Q: The target is a bacterial gamma carbonic anhydrase family protein, and the binder is an antibody Fv.

Target: MIRELGEKRPKIAESAFVSEAAYVVGDVEIGENSSVWPGAVLRAERFRIRIGSNSNIQDNCVVHAGFSDAEIGNNVTIAHGSMIHCARIGNHVFIGMHTVLNNQSEIDDFCMIGAYSMLKDHFKVPTRSLAVGIPVRIVRALNDQELERILSGSNFYVELAKEFKKSGL

Starting design: VH: QVQLKESGPGLVAPSQSLSITCTVSGFSVTKYEVHWVRQPPGKGLEWLGVIYLPGLTSYNSALMSRLSINRDNSKSQVFLKLNSLQTDDTAIYYCARASPDTWLAFDYWGQGTLVTVSA VL: DIQMTQSPASLSASVGETVTITCRASENIDNYLAWYQHKQGKSPQLLVYNADNLAEGVPSRFSGSGSGTQFSLKINSLQPEDFGSYYCQHAFRSSRTFGGGTKLEIK

Folding the sequences together gives this model.
């Protein structure tokens, strides 16, 4: 479901897929080939949500711009059940399942965050990092194979979203 | 043994293009980033850019309209191209390896190659 | 882009003295900062990574410190071979930035 809140209307690129079972409300922009999967909630009542191109917000994820903007770049995978609260994610990032990004946390380009991880308020993950844990620690830098995996994963979802959109789901 | 070596044209006229090749040995360009850095005469080090994968790069924002970086994995080479040269593009050009072991600091550098842009 | 501000721009000191060079980042970069030495006619060399880790082969008279936005490179018991230029660089974002440099001249 895609809903306005007063004058705040979602702007969704033509090629993007938003599941009928997702809920998208307020000042939300979704770029080309990005996708929002069943049970996901994107809620922007006072601040903005901006999602770039080729990114996927998987099942039961929540993105909330309650106290500041939430920004998600290009080729980002936010895996099932993750919570993005007033946080910024760069480009070419993989967020593992059930990960929590707290207020003003930031993940720079080319990062991979392990499943069941938590970023504290204002925590910053620098470029090309593997970060895991509750709270996260930076474990090491990513290698080229991991970067290739992030890209191939986001592209897989671009193609899967086309199939779902064609079927009217 | 890790080595990087730049090979460039030396002297280039304004408005033309600069092409420099970084040839590496002792490591794979698919496992370690190679960055480009230059130093104009009497000035500091200036980062130019990096290639991660074909079609995936990061460039100095002041130069990105003129700059391209490509890679040939089979030849262990990284290429820098800078278009529309001006005299203030005169500099020593370096390639440098970023290493995961040093959290992507530049642990090995080439010897550098001087490129002079002059009519 | 992150701006890196080094000070002083130049510094003269005698052999045996201790010198400190500072670097300020325009935003919080945690500890993702490197220091390089660059002698005229040579390639730059990595001295310190992650703010306070010495690179392999670097003498223990070099030390780095700091986090967030403020960082320092300290050279204890200055030696004649330490003259040259010193640069900080963040490794926090994909787009790198060097500081303006500090020229260290041995008196």
């Amino acid at each position: 479901m895609i809903r306005e809140l007063g004058e705040k209307r979602p702007k969704i690129a033509e090629s993007a897929f938003v599941s009928e079972a997702a809920y998208v409300v307020g000042d939300v922009e979704i770029g080309e080939n990005s996708s929002v999967w069943p049970g996901a909630v994107l809620r922007a009542e006072r601040f903005r949500i901006r999602i770039g191109s080729n990114s996927n917000i998987q099942d039961n994820c929540v993105v909330h711009a309650g106290f500041s903007d939430a920004e998600i770049g290009n080729n980002v995978t936010i895996a099932h059940g993750s919570m993005i609260h007033c946080a910024r994610i760069g480009n070419h990032v993989f967020i593992g399942m059930h990960t929590v990004l707290n207020n003003q946390s930031e993940i720079d380009d080319f990062c991979m965050i392990g499943a069941y991880s938590m970023l504290k308020d204002h925590f910053k993950v620098p470029t090309r990092s593997l970060a895991v844990g509750i709270p996260v620690r930076i474990v090491r830098a990513l290698n080229d194979q991991e970067l290739e995996r992030i890209l191939s994963g986001s592209n897989f979802y671009v193609e899967l979203a086309k199939e779902f959109k064609k079927s009217g789901l | 043994q890790v080595q990087l070596k730049e090979s460039g044209p030396g002297l280039v006229a304004p408005s033309q293009s600069l092409s420099i090749t970084c040839t590496v040995s002792g490591f794979s360009v698919t496992k370690y980033e190679v960055h480009w850095v230059r130093q104009p005469p009497g000035k500091g080090l200036e980062w130019l850019g990096v290639i991660y994968l074909p079609g995936l790069t990061s460039y100095n924002s002041a130069l990105m309209s003129r700059l391209s970086i490509n890679r040939d994995n089979s030849k262990s080479q990284v290429f820098l191209k800078l278009n529309s040269l001006q005299t203030d593009d005169t500099a020593i050009y370096y390639c440098a390896r970023a290493s995961p072991d040093t959290w992507l600091a530049f642990d090995y550098w080439g010897q550098g190659t001087l490129v002079t842009v002059s009519a | 882009d992150i701006q890196m501000t080094q000070s002083p721009a130049s510094l003269s000191a005698s052999v045996g003295e201790t010198v400190t060079i500072t670097c300020r980042a325009s935003e919080n970069i945690d500890n993702y900062l490197a220091w390089y030495q660059h002698k005229q006619g040579k390639s730059p060399q990595l001295l310190v990574y992650n703010a306070d880790n010495l690179a392999e082969g670097v003498p223990s008279r070099f030390s780095g410190s700091g986090s967030g936005t403020q960082f320092s490179l300290k050279i204890n018991s200055l030696q004649p071979e330490d003259f040259g230029s010193y640069y900080c660089q963040h490794a926090f974002r994909s787009s790198r930035t060097f500081g303006g440099g500090t020229k260290l001249e041995i008196k």

How does the antibody sit?

A: All structures and mutation effects here are inferred from computation rather than measured. Numbering is sequential along each chain.

Heavy-chain E33 forms a salt bridge with target R128, which heavy-chain L104 also touches. Heavy-chain Y52, L53 and L56 cover the patch around target F110 and L147, while heavy-chain W103 lies along target I138 to R140. Light-chain Y32 and F92 meet target P126, and light-chain R93 and S94 engage the acidic target residues E106, D108 and D109.

Q: What does the first trial, heavy-chain T30E/L56R with light-chain F92L, do to this parent?

A: Predicted binding is weaker. Heavy-chain L56 rests against target H92 and F110, and light-chain F92 against target K124 and P126. The variant has no reliable pose, so disrupted packing is only a possible cause.

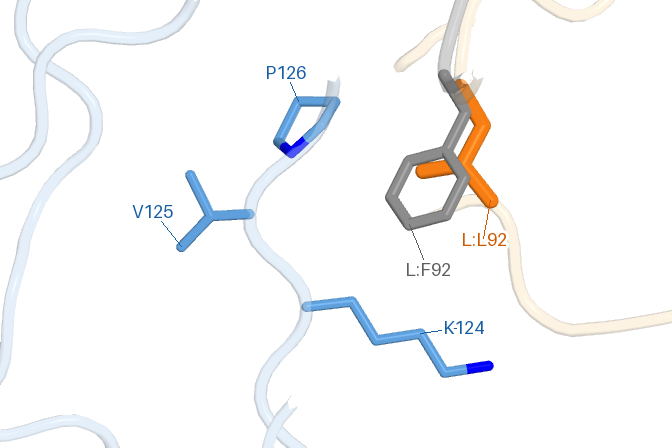
Light-chain F92L, with the old side chain gray, the new one orange, and target K124, V125 and P126 blue. In every panel, a dashed line is a polar contact in that particular model; some don't hold up in repeat predictions, and the text doesn't count them.

Q: And light-chain Y32R/F92M?

A: Computed binding goes down. Both aromatic rings beside target P126 disappear, and the antibody's placement becomes uncertain. Proline stacks well against aromatic faces, which arginine and methionine may imitate poorly.

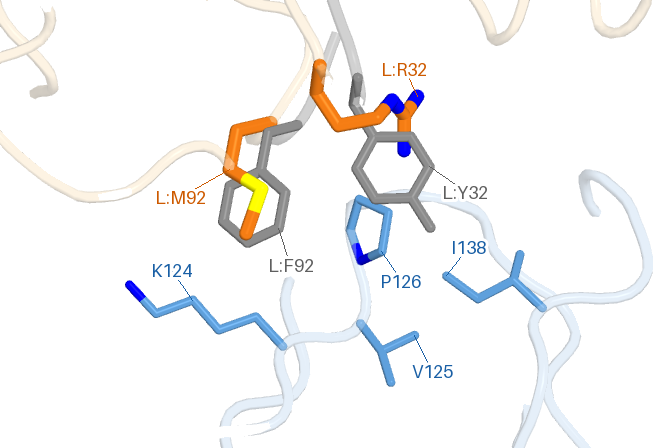
Light-chain Y32R/F92M near target K124, P126 and I138.

Q: What about heavy-chain L56V/P100E?

A: Predicted binding is much stronger, and this becomes the parent. The valine keeps target F110 but loses H92, the glutamate touches target A141 as proline did, and heavy-chain W103 gains target P126. These modest shifts don't explain so large a gain or show which mutation supplies it.

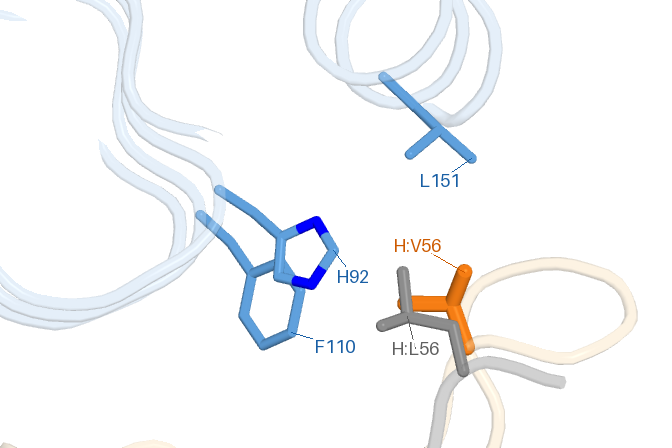
Heavy-chain L56V beside target H92, F110 and L151.

Q: How does heavy-chain S28P/Y52W/L53S fare?

A: Computed binding goes up, and all three carry forward. The tryptophan keeps target F110 and trades L147 for R128, whose charged group may suit a broad ring. The serine only grazes the target helix that leucine leaned on, while heavy-chain P54 settles against target F110 and L147, and heavy-chain V56 reaches target H92.

This repacking may outweigh the losses: heavy-chain R71's salt bridge to target D144, heavy-chain W103's contact with target P126, and light-chain N28's with target K124. Heavy-chain position 28 makes no lasting contact either way.

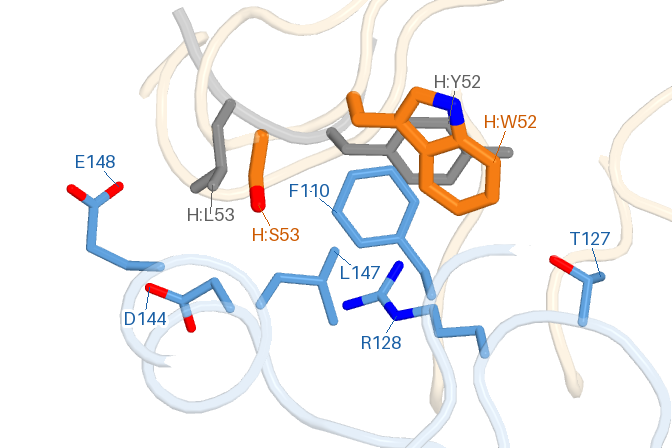
Heavy-chain Y52W/L53S among target F110, R128, D144 and L147.

Q: What happens with heavy-chain L104Q and light-chain A55F?

A: The pair is computed to be highly unfavorable. Glutamine still touches target R128, and light-chain position 55 stays off the target, so the contacts offer little explanation. Burying a polar amide in place of leucine may be costly.

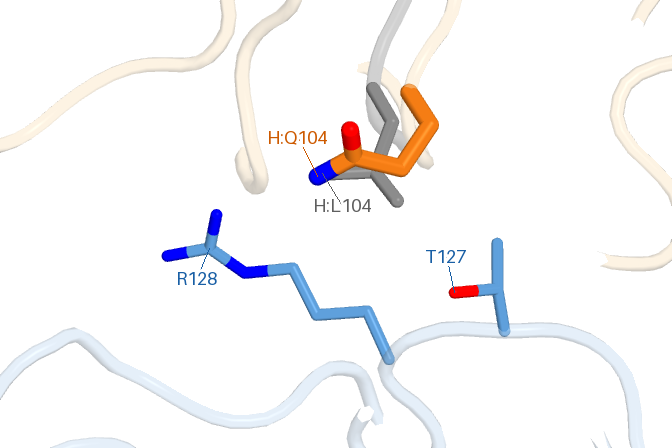
Heavy-chain L104Q beside target T127 and R128.

Q: Heavy-chain S53N with light-chain Y32F?

A: That variant is far less likely to bind, by the model. The serine brushes target D144 and L147, and the tyrosine meets target P126. Without a dependable new pose, the larger asparagine and the missing tyrosine hydroxyl are both suspects.

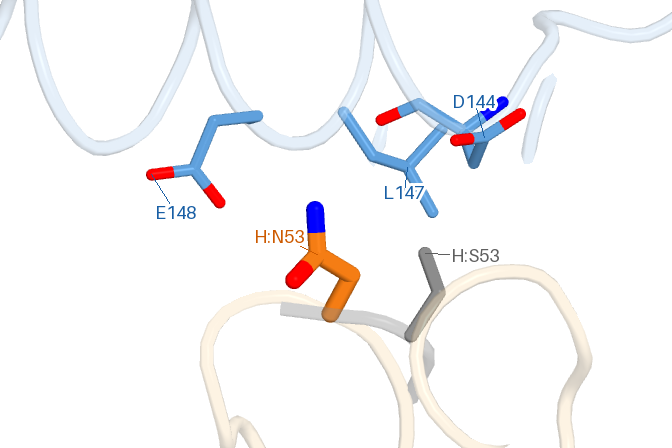
Heavy-chain S53N, overlaid on the parent's pose, near target D144, L147 and E148.

Q: And heavy-chain L104K with light-chain F92L?

A: Computed binding drops sharply, and no clear pose emerges. Lysine would put a positive charge where leucine touches target R128, while the light chain loses a ring against target P126. Either could hurt.

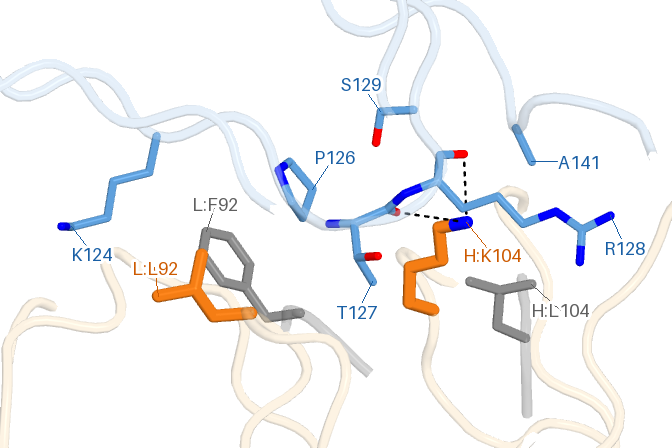
Light-chain F92L and heavy-chain L104K with target K124, P126, R128 and A141.

Q: What comes of heavy-chain L104M with light-chain N31K?

A: Predicted binding is stronger, giving a new parent. Methionine keeps leucine's contact with target R128, and light-chain position 31 has no stable contact before or after. A flexible, nonpolar side chain may fit best here, consistent with the glutamine and lysine trials, though none isolates the position.

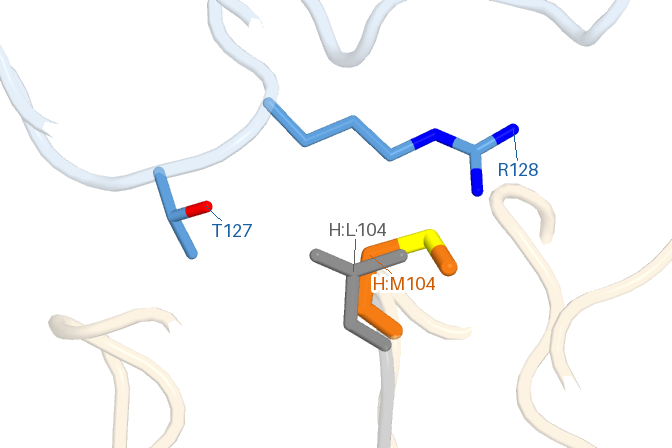
Heavy-chain L104M next to target T127 and R128.

Q: How about light-chain Y32A/R93K?

A: Predicted binding is far weaker, with no trustworthy pose. Alanine removes a ring from target P126. Lysine keeps the charge but may not reproduce arginine's salt bridges to target E106 and D108.

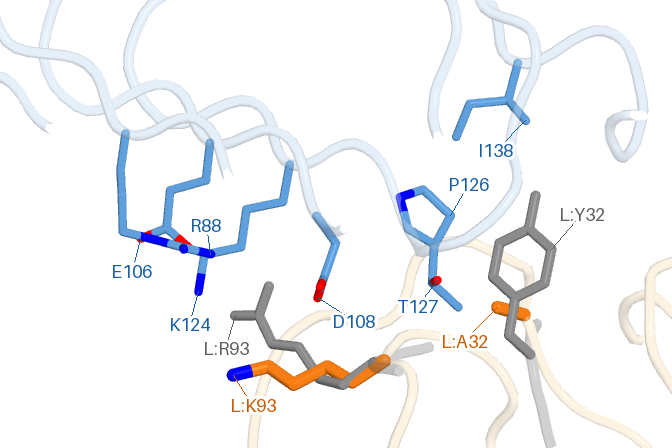
Light-chain Y32A/R93K near target E106, D108, K124 and P126.

Q: Heavy-chain V56T with light-chain F92V/S94R?

A: This is computed to be strongly unfavorable, and the pose is unresolved. Threonine adds polarity beside target H92 and F110, and valine replaces the ring at target P126. Arginine might seem suited to target D108 and D109, but could be too bulky to preserve serine's hydrogen bonds with them.

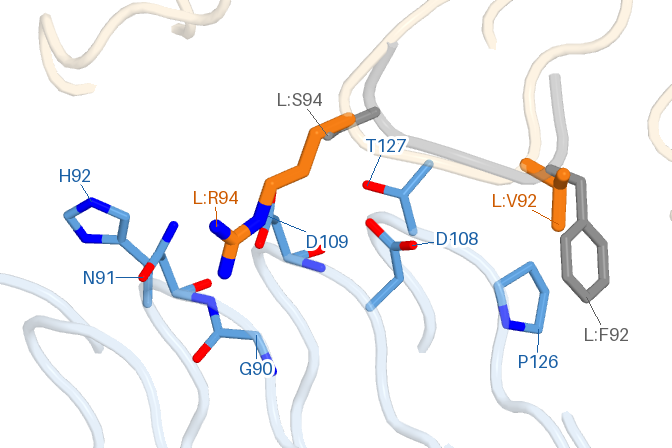
Light-chain F92V/S94R, overlaid on the parent's pose, near target D108, D109 and P126.

Q: What does heavy-chain S99N with light-chain S95A do?

A: The design is more likely to bind, by the model, and becomes the parent. Neither serine has a steady target contact; the asparagine now just reaches target R128, while the alanine stays clear. Heavy-chain M104 gains target A141, and light-chain S94 loses its backbone hydrogen bond to target D108. The loops may be settling differently, but the cause is unclear.

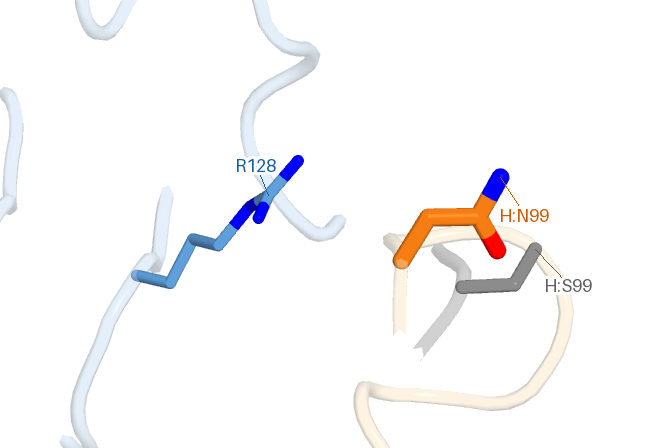
Heavy-chain S99N beside target R128.

Q: And heavy-chain S53I/N99G with light-chain S94D?

A: Computed binding falls steeply, leaving no convincing pose. Aspartate could repel target D109, to which the light-chain serine hydrogen-bonds. Isoleucine also adds bulk near target D144 and L147, and glycine may loosen the loop by target R128.

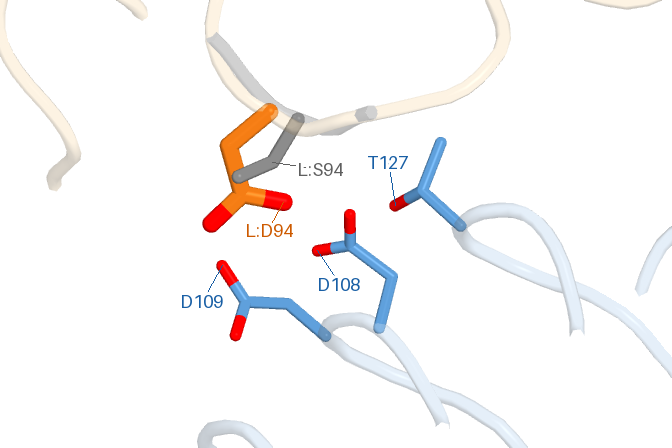
Light-chain S94D, overlaid on the parent's pose, with target D108, D109 and T127.

Q: What about light-chain F92L/S94K?

A: By the model, it is much less likely to bind. Its placement is uncertain, but it gives up both the ring against target P126 and the serine bonded to target D109. A complementary charge apparently doesn't compensate.

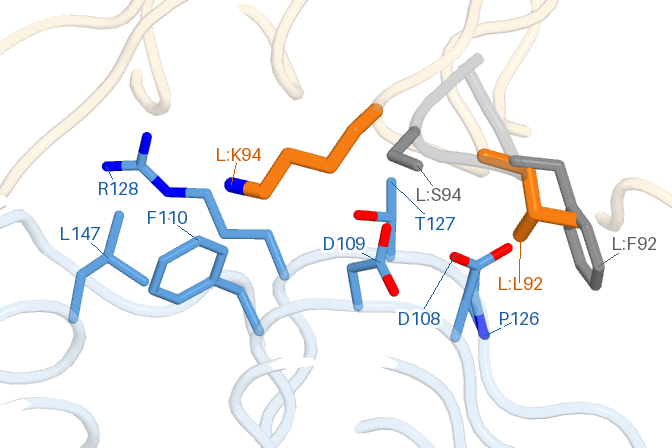
Light-chain F92L/S94K, overlaid on the parent's pose, near target D109, F110 and P126.

Q: Heavy-chain E100Y with light-chain R93N?

A: Predicted binding is weaker. In this parent, heavy-chain E100 has a salt bridge to target R128, and light-chain R93 has one to target E106. The replacements still touch target A141 and D108 respectively, but both bridges vanish. That probably costs more than is gained by relieving repulsion near target D144 and K124.

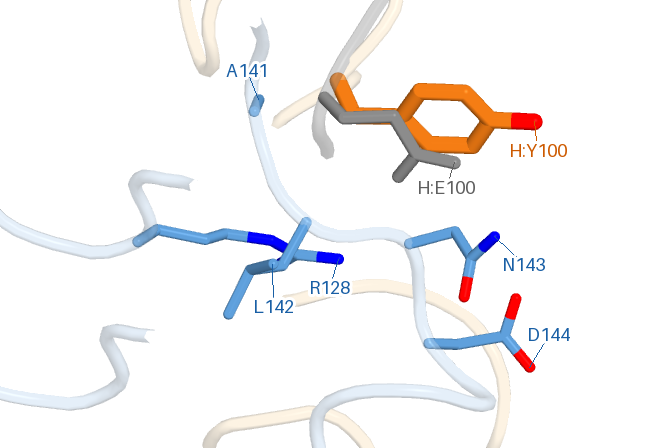
Heavy-chain E100Y among target R128, A141, N143 and D144.

Q: How does heavy-chain P54L with light-chain F92T turn out?

A: It is computed to be very unfavorable, with no settled pose. The proline nestles against target F110, L147 and E148, and leucine may alter both that fit and the loop's shape. Threonine also offers target P126 much less surface than phenylalanine.

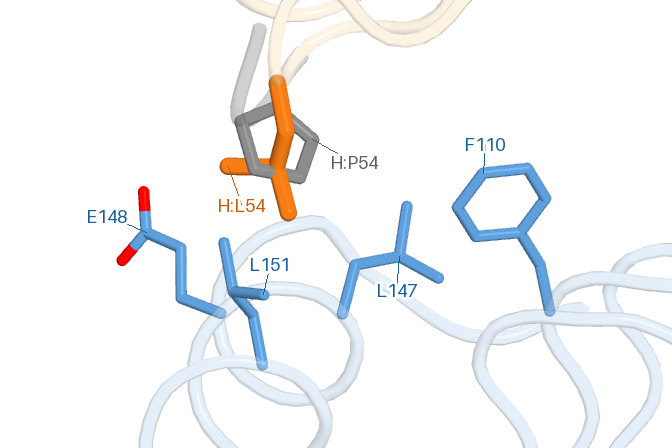
Heavy-chain P54L beside target F110, L147, E148 and L151.

Q: And heavy-chain S53P with light-chain Y32L/F92Y?

A: Computed binding goes far down. The new proline sits more fully against target D144 and L147, but heavy-chain P54 loses target F110 and heavy-chain W103 loses target I138. Both light-chain replacements retain target P126; the tyrosine keeps the backbone hydrogen bond to target T127 but leaves K124. These scattered losses may add up.

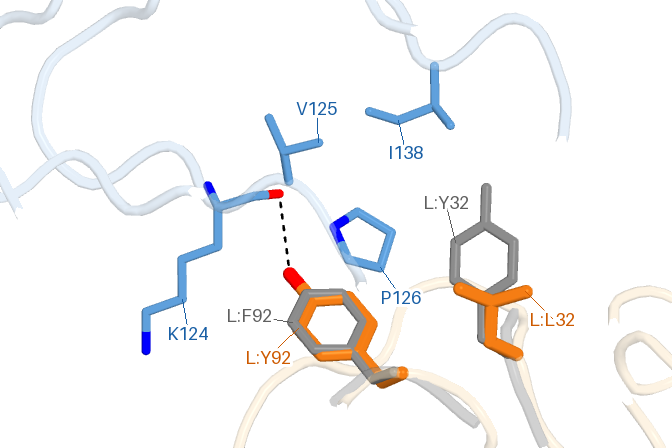
Light-chain Y32L/F92Y near target K124, P126 and I138.

Q: Which design is best overall?

A: The one carrying heavy-chain S28P/Y52W/L53S/L56V/S99N/P100E/L104M and light-chain N31K/S95A. Its predicted binding is far stronger than the starting design's, and its interface is modelled with confidence.

Final design: VH: QVQLKESGPGLVAPSQSLSITCTVSGFPVTKYEVHWVRQPPGKGLEWLGVIWSPGVTSYNSALMSRLSINRDNSKSQVFLKLNSLQTDDTAIYYCARANEDTWMAFDYWGQGTLVTVSA VL: DIQMTQSPASLSASVGETVTITCRASENIDKYLAWYQHKQGKSPQLLVYNADNLAEGVPSRFSGSGSGTQFSLKINSLQPEDFGSYYCQHAFRSARTFGGGTKLEIK

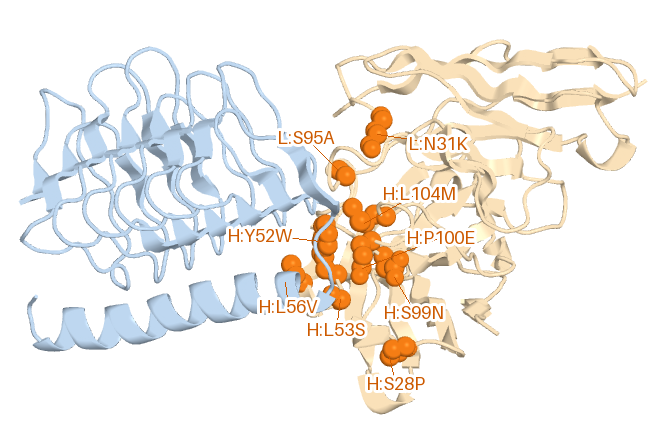
The final complex, with the target pale blue, the binder pale orange, and side chains that differ from the start as orange spheres.

Q: So what does this target want from a binder?

A: The predictions favor surrounding target R128 with acids, at heavy-chain E33 and E100, and with large nonpolar side chains, at heavy-chain W52 and M104. Compact heavy-chain P54 and V56 cover the hydrophobic patch around target F110, beside a small serine at heavy-chain 53, and heavy-chain W103 spans target I138, R140 and A141.

On the light chain, they favor the rings of Y32 and F92 against target P126, with a backbone hydrogen bond from the latter to target T127. Light-chain R93 pairs with target E106, and the small, polar light-chain S94 bonds to target D109.

They argue against polar or positive residues at heavy-chain 104, either charge at light-chain 94, and even conservative replacements of light-chain Y32, F92 or R93. Since every trial combines mutations, each of these single-position preferences remains an inference.